Side-chain swaps in a minibinder against an ABM domain

The target is an ABM domain-containing protein, with this sequence: MVARLWHGVTLTAVADAYLAFLRERAVADYRATPGNLAVHILRRDEGRLSHFITLTHWQSRQAIEAFAGADITRAKYYPEDAGFLLEYEPTVQHYEIEAYPIADP

The starting design is a helical minibinder of 66 residues: GLFDLVNRAAANATPAERAVYIRIARLIMRNPDSPEIIDRLRRLFDEFRKNPGSAARVERELDKLQ

Computed backbone of the complex, before any changes:
Amino acid sequence: MVARLWHGVTLTAVADAYLAFLRERAVADYRATPGNLAVHILRRDEGRLSHFITLTHWQSRQAIEAFAGADITRAKYYPEDAGFLLEYEPTVQHYEIEAYPIADP
Amino acid sequence: GLFDLVNRAAANATPAERAVYIRIARLIMRNPDSPEIIDRLRRLFDEFRKNPGSAARVERELDKLQ
């Protein structure tokens, strides 16, 4: 099981609109991709800047290729990102997941 | 300063206008110690705010600063 971690930065003033865009476009695309297991959007506001992380769980690195193309280390960007993102990180990191779920009460 | 003005303008902008303001903000962040570039960005910001129909001209000028 593989985690894919993407990071981006917006102005805080547009962060709510960016989150709405992520919800409508990126989340849908992740969830439509076979082998996607989870989608988390993380947000931290730091003054006038807002940091976003998409943390996605995948069955395998091969499953990520259907979302990100053959070179999965490349970040995927949408045309609409030009109206939000202050930084365009060219690559993303992948991590092997070892999970330790807390048992339900 | 100019970054604060750009931030406020972006908050109230249409999606198309916002893209121009975000480009200006990005260039401010990349050029914090260049008074010449900041002065040029300020003039482009003022021009675009007064006349959003200038988007194509403003964007061509921003391309030169990247």

The site on the target is mostly nonpolar, comprising strand residues L11 and L49, helical residues A82, G83 and F84, and loop residues A13, V14, L85 and L86, with a positive charge at loop residue R48. The binder meets it with helices 1 and 2. All structures and outcomes here are computed, and none has been measured. Swaps are always in the binder.

1. Problem: If N7→L were made, would you expect a stronger or weaker binder? Solution: Far weaker, by prediction. N7 on helix 1 rests against target L11, and with leucine the binder has no reliable placement. Pairing two leucines looks sensible, and the contacts do not explain the loss.

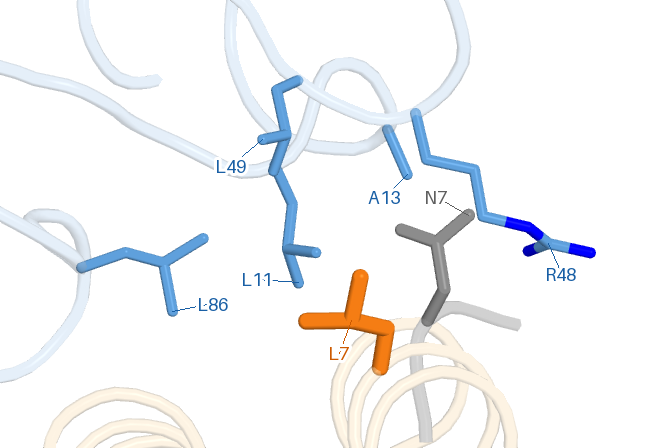
N7→L near target L11, A13 and R48, with the old side chain gray, the new one orange and target residues blue. In every panel, a dashed line is a polar contact in that particular model; some don't hold up in repeat predictions, and the text doesn't count them.

2. Problem: Does predicted binding get worse or better with R18→I? Solution: Worse, most likely. R18 on helix 2 lies against target V14, G83 and F84 and hydrogen bonds to the G83 backbone. Isoleucine's side chain cannot make that bond, which may be why the docking becomes uncertain.

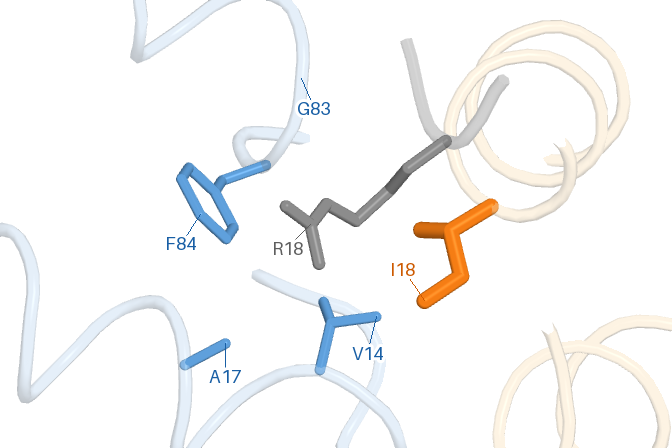
R18→I beside target V14, G83 and F84.

3. Problem: Is R18→Q an improvement over the running best? Solution: No, it is a predicted step backward. No clear binding mode emerges. Glutamine can donate hydrogen bonds, so arginine's reach or charge may matter too.

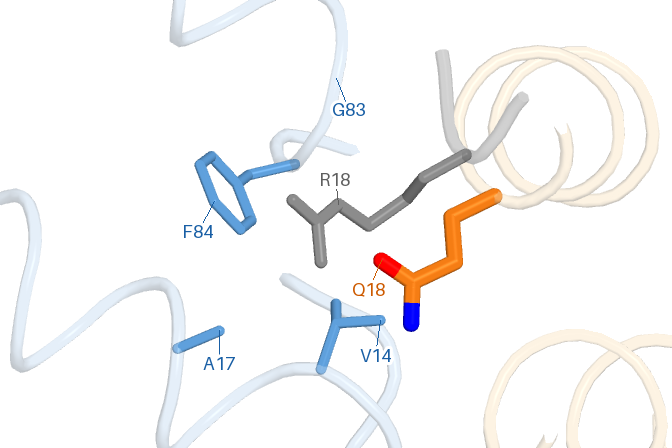
R18→Q beside target V14, G83 and F84.

4. Problem: Would N7→E/R18→Y give a stronger or weaker predicted binder? Solution: Far weaker. The variant puts a charge by target L11, removes the arginine that bonds to target G83, and cannot be placed with confidence. Either swap could be responsible.

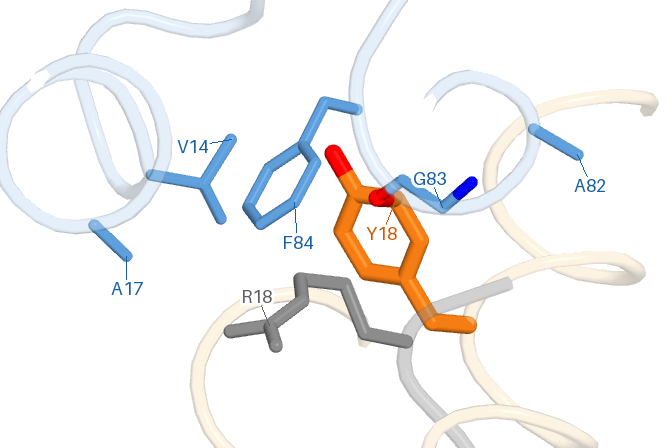
R18→Y near target V14, A82, G83 and F84.

5. Problem: Does modelled binding get worse or better with I22→L? Solution: Most likely worse. I22 on helix 2 sits among target L11, G83 and F84, and leucine leaves the complex ill-defined. The two side chains are equal in size, which suggests that shape matters here.

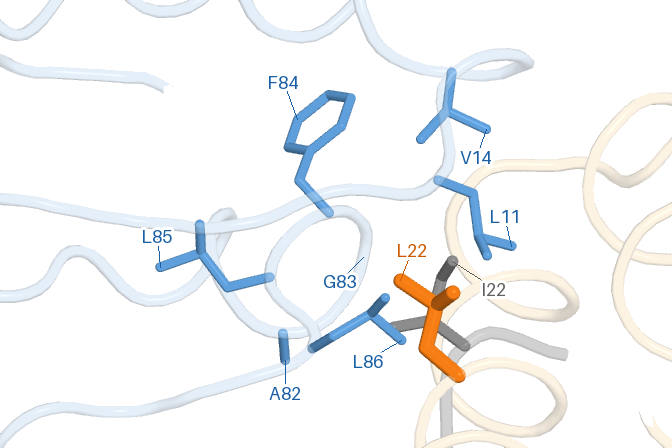
I22→L among target L11, G83, F84 and L86.

6. Problem: Does I22→Y improve on the running best? Solution: No, the prediction is a large step backward. The binder finds no settled position, perhaps because the ring is too bulky for the space between target L11 and F84.

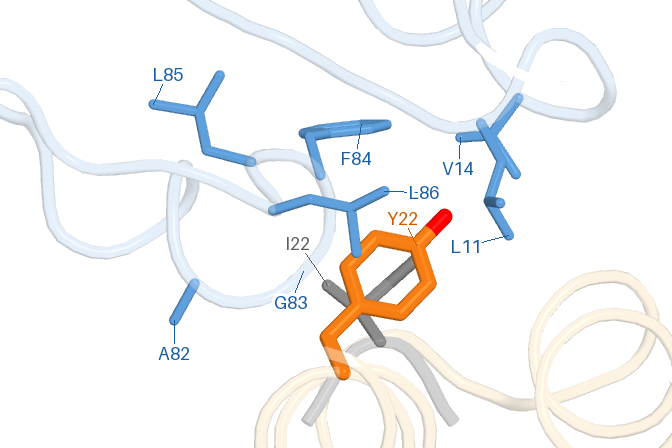
I22→Y among target L11, G83, F84 and L86.

7. Problem: With F3→I/A19→I, would you expect stronger or weaker binding? Solution: Neither; it is predicted to be comparable. On helix 1, I3 keeps the phenylalanine's contact with target R48 but loses L11. On helix 2, I19 presses on target A82, which alanine only grazes, and M29 gains target L49. Gains and losses may cancel, and the swaps are not kept.

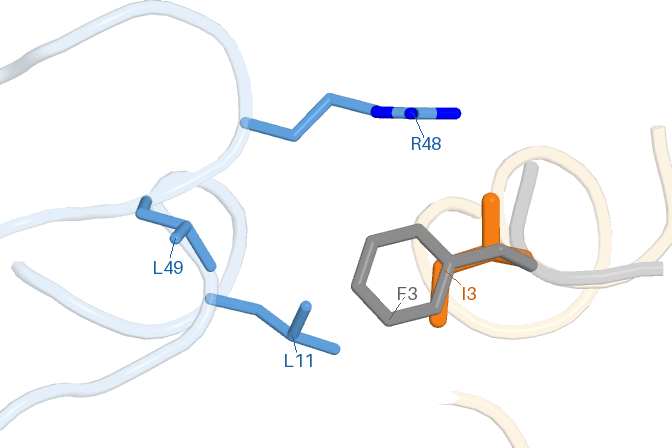
F3→I with target L11, R48 and L49.

8. Problem: Is predicted binding worse or better with I22→S? Solution: Most likely neither. Serine gives up target L11 but still touches F84 and hydrogen bonds to the G83 backbone, while binder A25 settles against target L11. These gains may offset the lost nonpolar bulk. The running best keeps I22.

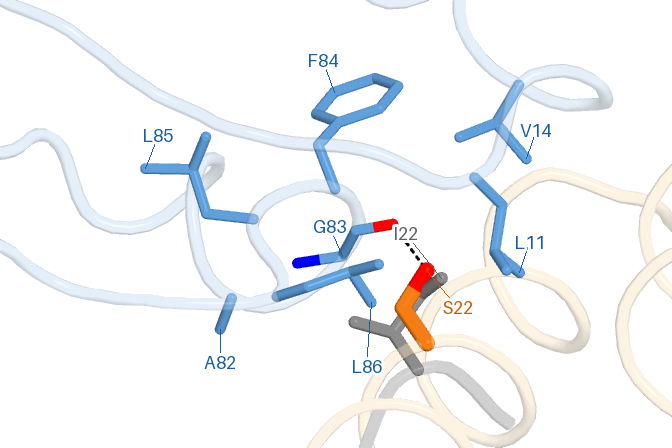
I22→S with target L11, G83 and F84.

9. Problem: Is A25→G/F48→L an advance on the running best? Solution: No, it is a computed setback. A25 on helix 2 only brushes target L11 and L86, and binder F48 on helix 3 has no lasting target contact, yet the docking becomes unreliable. Glycine may loosen the helix, or the smaller leucine may unsettle the fold.

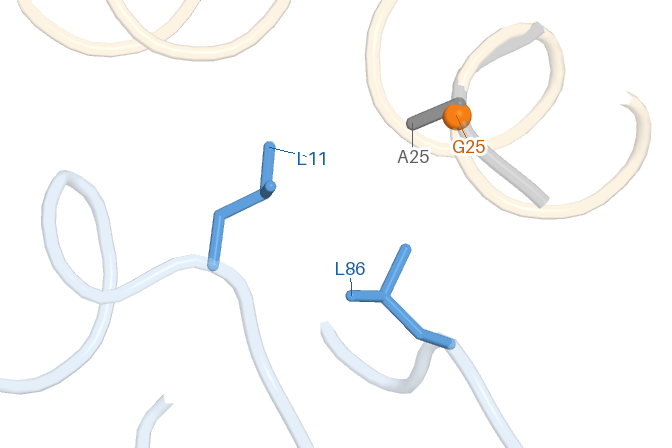
A25→G with target L11 and L86.

10. Problem: Would A10→E/R18→F make the modelled binder stronger or weaker? Solution: Much weaker. A10 on helix 1 skims target L11 and V14, a nonpolar patch that may disfavor a charge, and phenylalanine cannot replace the arginine's hydrogen bond. No dependable complex emerges, and the two effects cannot be separated.

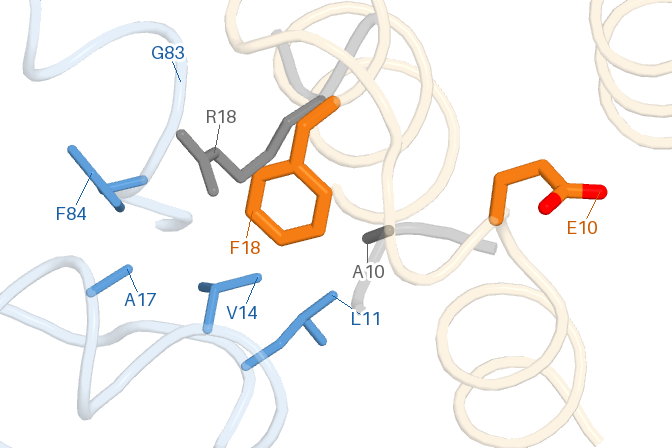
A10→E/R18→F laid onto the earlier design's pose, near target L11, V14, G83 and F84.

11. Problem: Does predicted binding get worse or better with R18→Y/A25→F? Solution: Far worse, most likely. The binder's position becomes uncertain. Losing the arginine's bond to target G83 is a plausible cause, and a ring at position 25 may also crowd target L11 and L86.

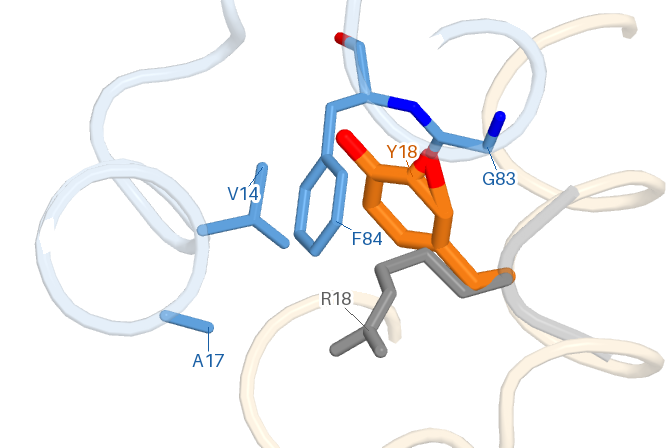
R18→Y with target V14, G83 and F84.

12. Problem: Is R26→V an improvement over the running best? Solution: Yes, a predicted improvement. R26 on helix 2 hydrogen bonds to the backbone of target L85 and leans on L86; valine keeps only the L86 contact. Binder A25 gains target L11, while binder I22 loses target F84. A compact nonpolar side chain may suit this leucine-rich loop better than a long charged one. V26 is carried forward.

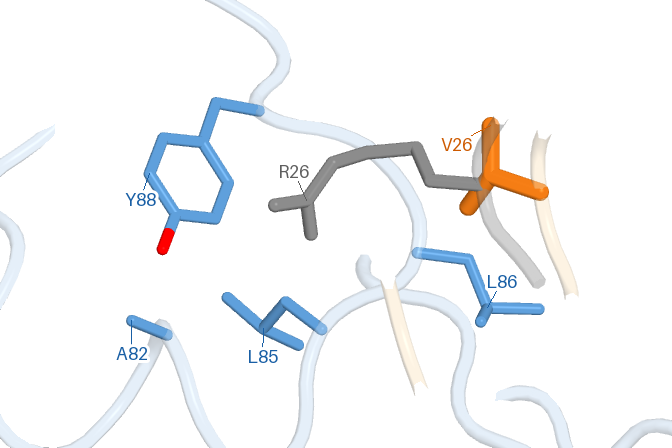
R26→V with target A82, L85, L86 and Y88.

13. Problem: If F3→Y were made, would you expect a stronger or weaker binder? Solution: Far weaker, as computed. F3 lies against target L11 and R48, and adding a hydroxyl leaves no convincing arrangement. Burying that polar group may be costly.

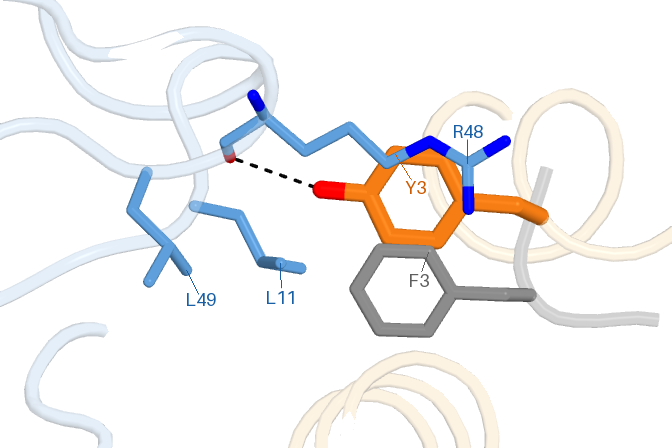
F3→Y with target L11, R48 and L49.

14. Problem: Is modelled binding worse or better with A10→M/R18→Y? Solution: Most likely much worse. Methionine adds bulk where alanine just reaches target L11 and V14, and the docking is again unresolved. Each variant with Y18 has fallen sharply, which casts suspicion on the tyrosine, though none tests it alone.

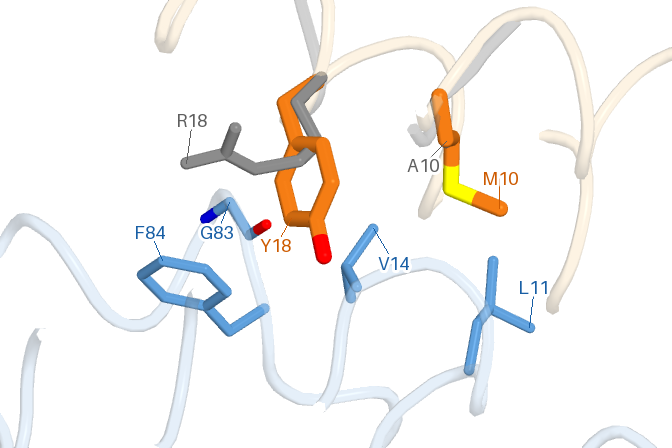
A10→M/R18→Y laid onto the earlier design's pose, near target L11, V14, G83 and F84.

15. Problem: Does N7→P/G53→A improve on the running best? Solution: Yes, the predicted improvement is large. P7 touches target L11 as asparagine does, while position 53, in a binder loop, has no lasting target contact before or after. Binder I22 regains target F84 and loses L86, and binder F3 stops packing against target L11 and R48. Proline's nonpolar ring may fit L11 better or reshape helix 1, and alanine may stiffen the loop, so neither gets sole credit. Both are carried forward.

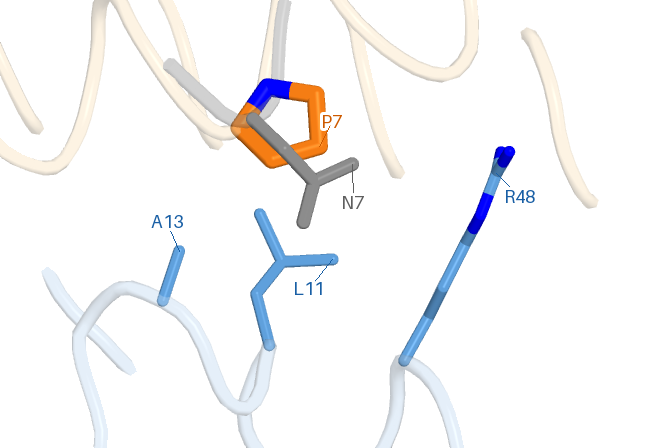
N7→P with target L11, A13 and R48.

16. Problem: Would R18→P/I22→V give a stronger or weaker predicted binder? Solution: Far weaker. Both swaps shorten side chains covering target G83 and F84, and the binder has no clear placement. Proline also removes the arginine's hydrogen bond and may distort helix 2.

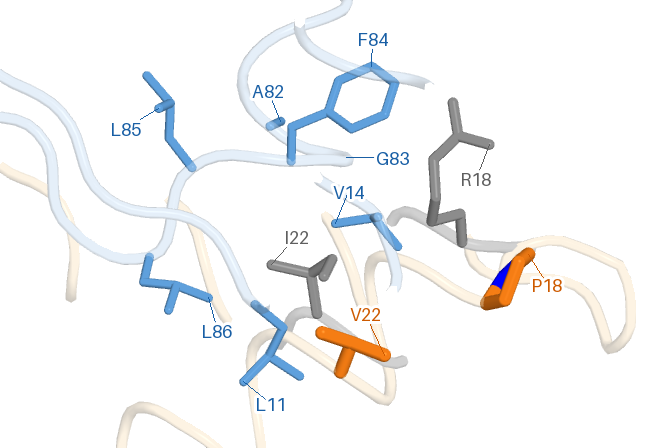
R18→P/I22→V with target L11, V14, G83 and F84.

17. Problem: Does computed binding get worse or better with D4→E/P7→Q? Solution: Far worse, most likely. On helix 1, E4 keeps the salt bridge to target R48 and Q7 still meets target L11. Binder F3 returns to target L11 and R48, while binder I22 loses target F84. This largely reverses the shifts of variant 15, hinting that proline shapes the fit, although E4 may share the blame.

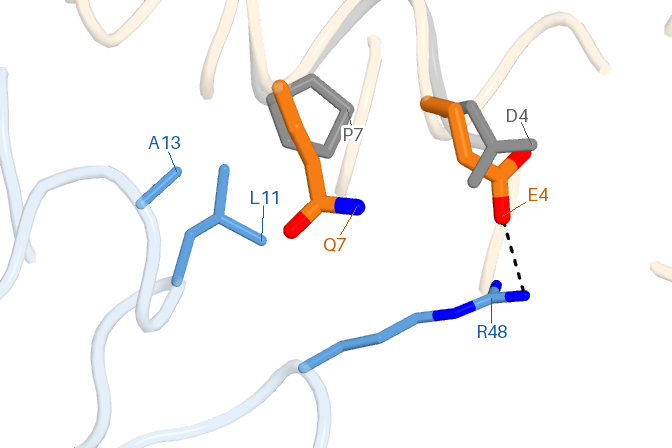
D4→E/P7→Q with target L11, A13 and R48.

18. Problem: Is V6→I an improvement over the running best? Solution: No, it is a large predicted step backward. V6 on helix 1 makes no consistent target contact, and isoleucine only grazes target L11. The contacts do not explain the drop.

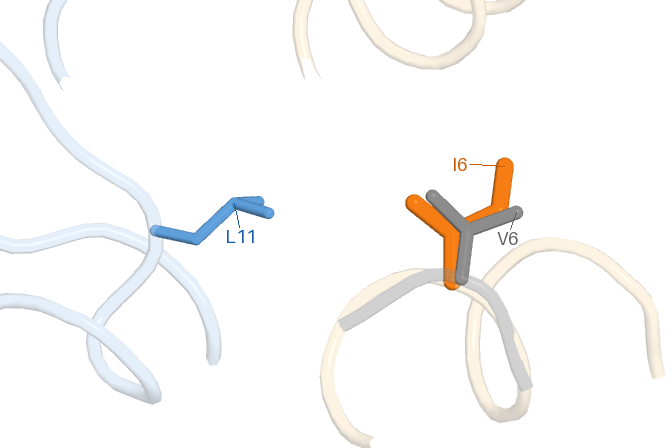
V6→I with target L11.

The overall best is variant 15, which carries N7→P/R26→V/G53→A, has a confidently modelled interface and is predicted to bind far better than the start. Its sequence is: GLFDLVPRAAANATPAERAVYIRIAVLIMRNPDSPEIIDRLRRLFDEFRKNPASAARVERELDKLQ

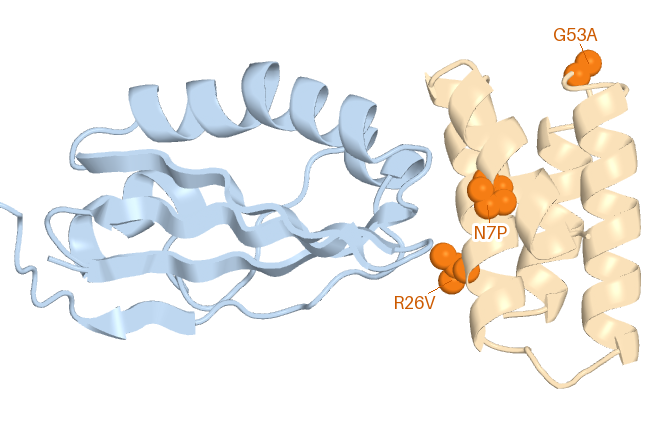
The whole final complex, with the target pale blue, the binder pale orange and the side chains changed from the start as orange spheres.

For this target, the predictions favor a compact nonpolar face with well-placed polar anchors. On helix 2, they favor arginine at position 18, covering target V14 and F84 and bonding to the G83 backbone. Position 22 suits isoleucine against target L11, G83 and F84, though a hydrogen-bonding serine does about as well in the starting design. Valine is preferred to arginine at position 26, against target L86. Binder M29 spans target L49 and L86, and binder A19 meets target A82.

On helix 1, the favored design holds target R48 through a salt bridge from D4 and a backbone hydrogen bond from F3. Small nonpolar residues complete the face, with binder A11 on target A13 and binder P7, introduced together with A53, on target L11.

The predictions argue against replacing binder R18, and against leucine or tyrosine at 22, tyrosine at 3, isoleucine at 6 and leucine at 7. Even on this nonpolar site, a larger or greasier side chain is no guarantee of a better predicted fit.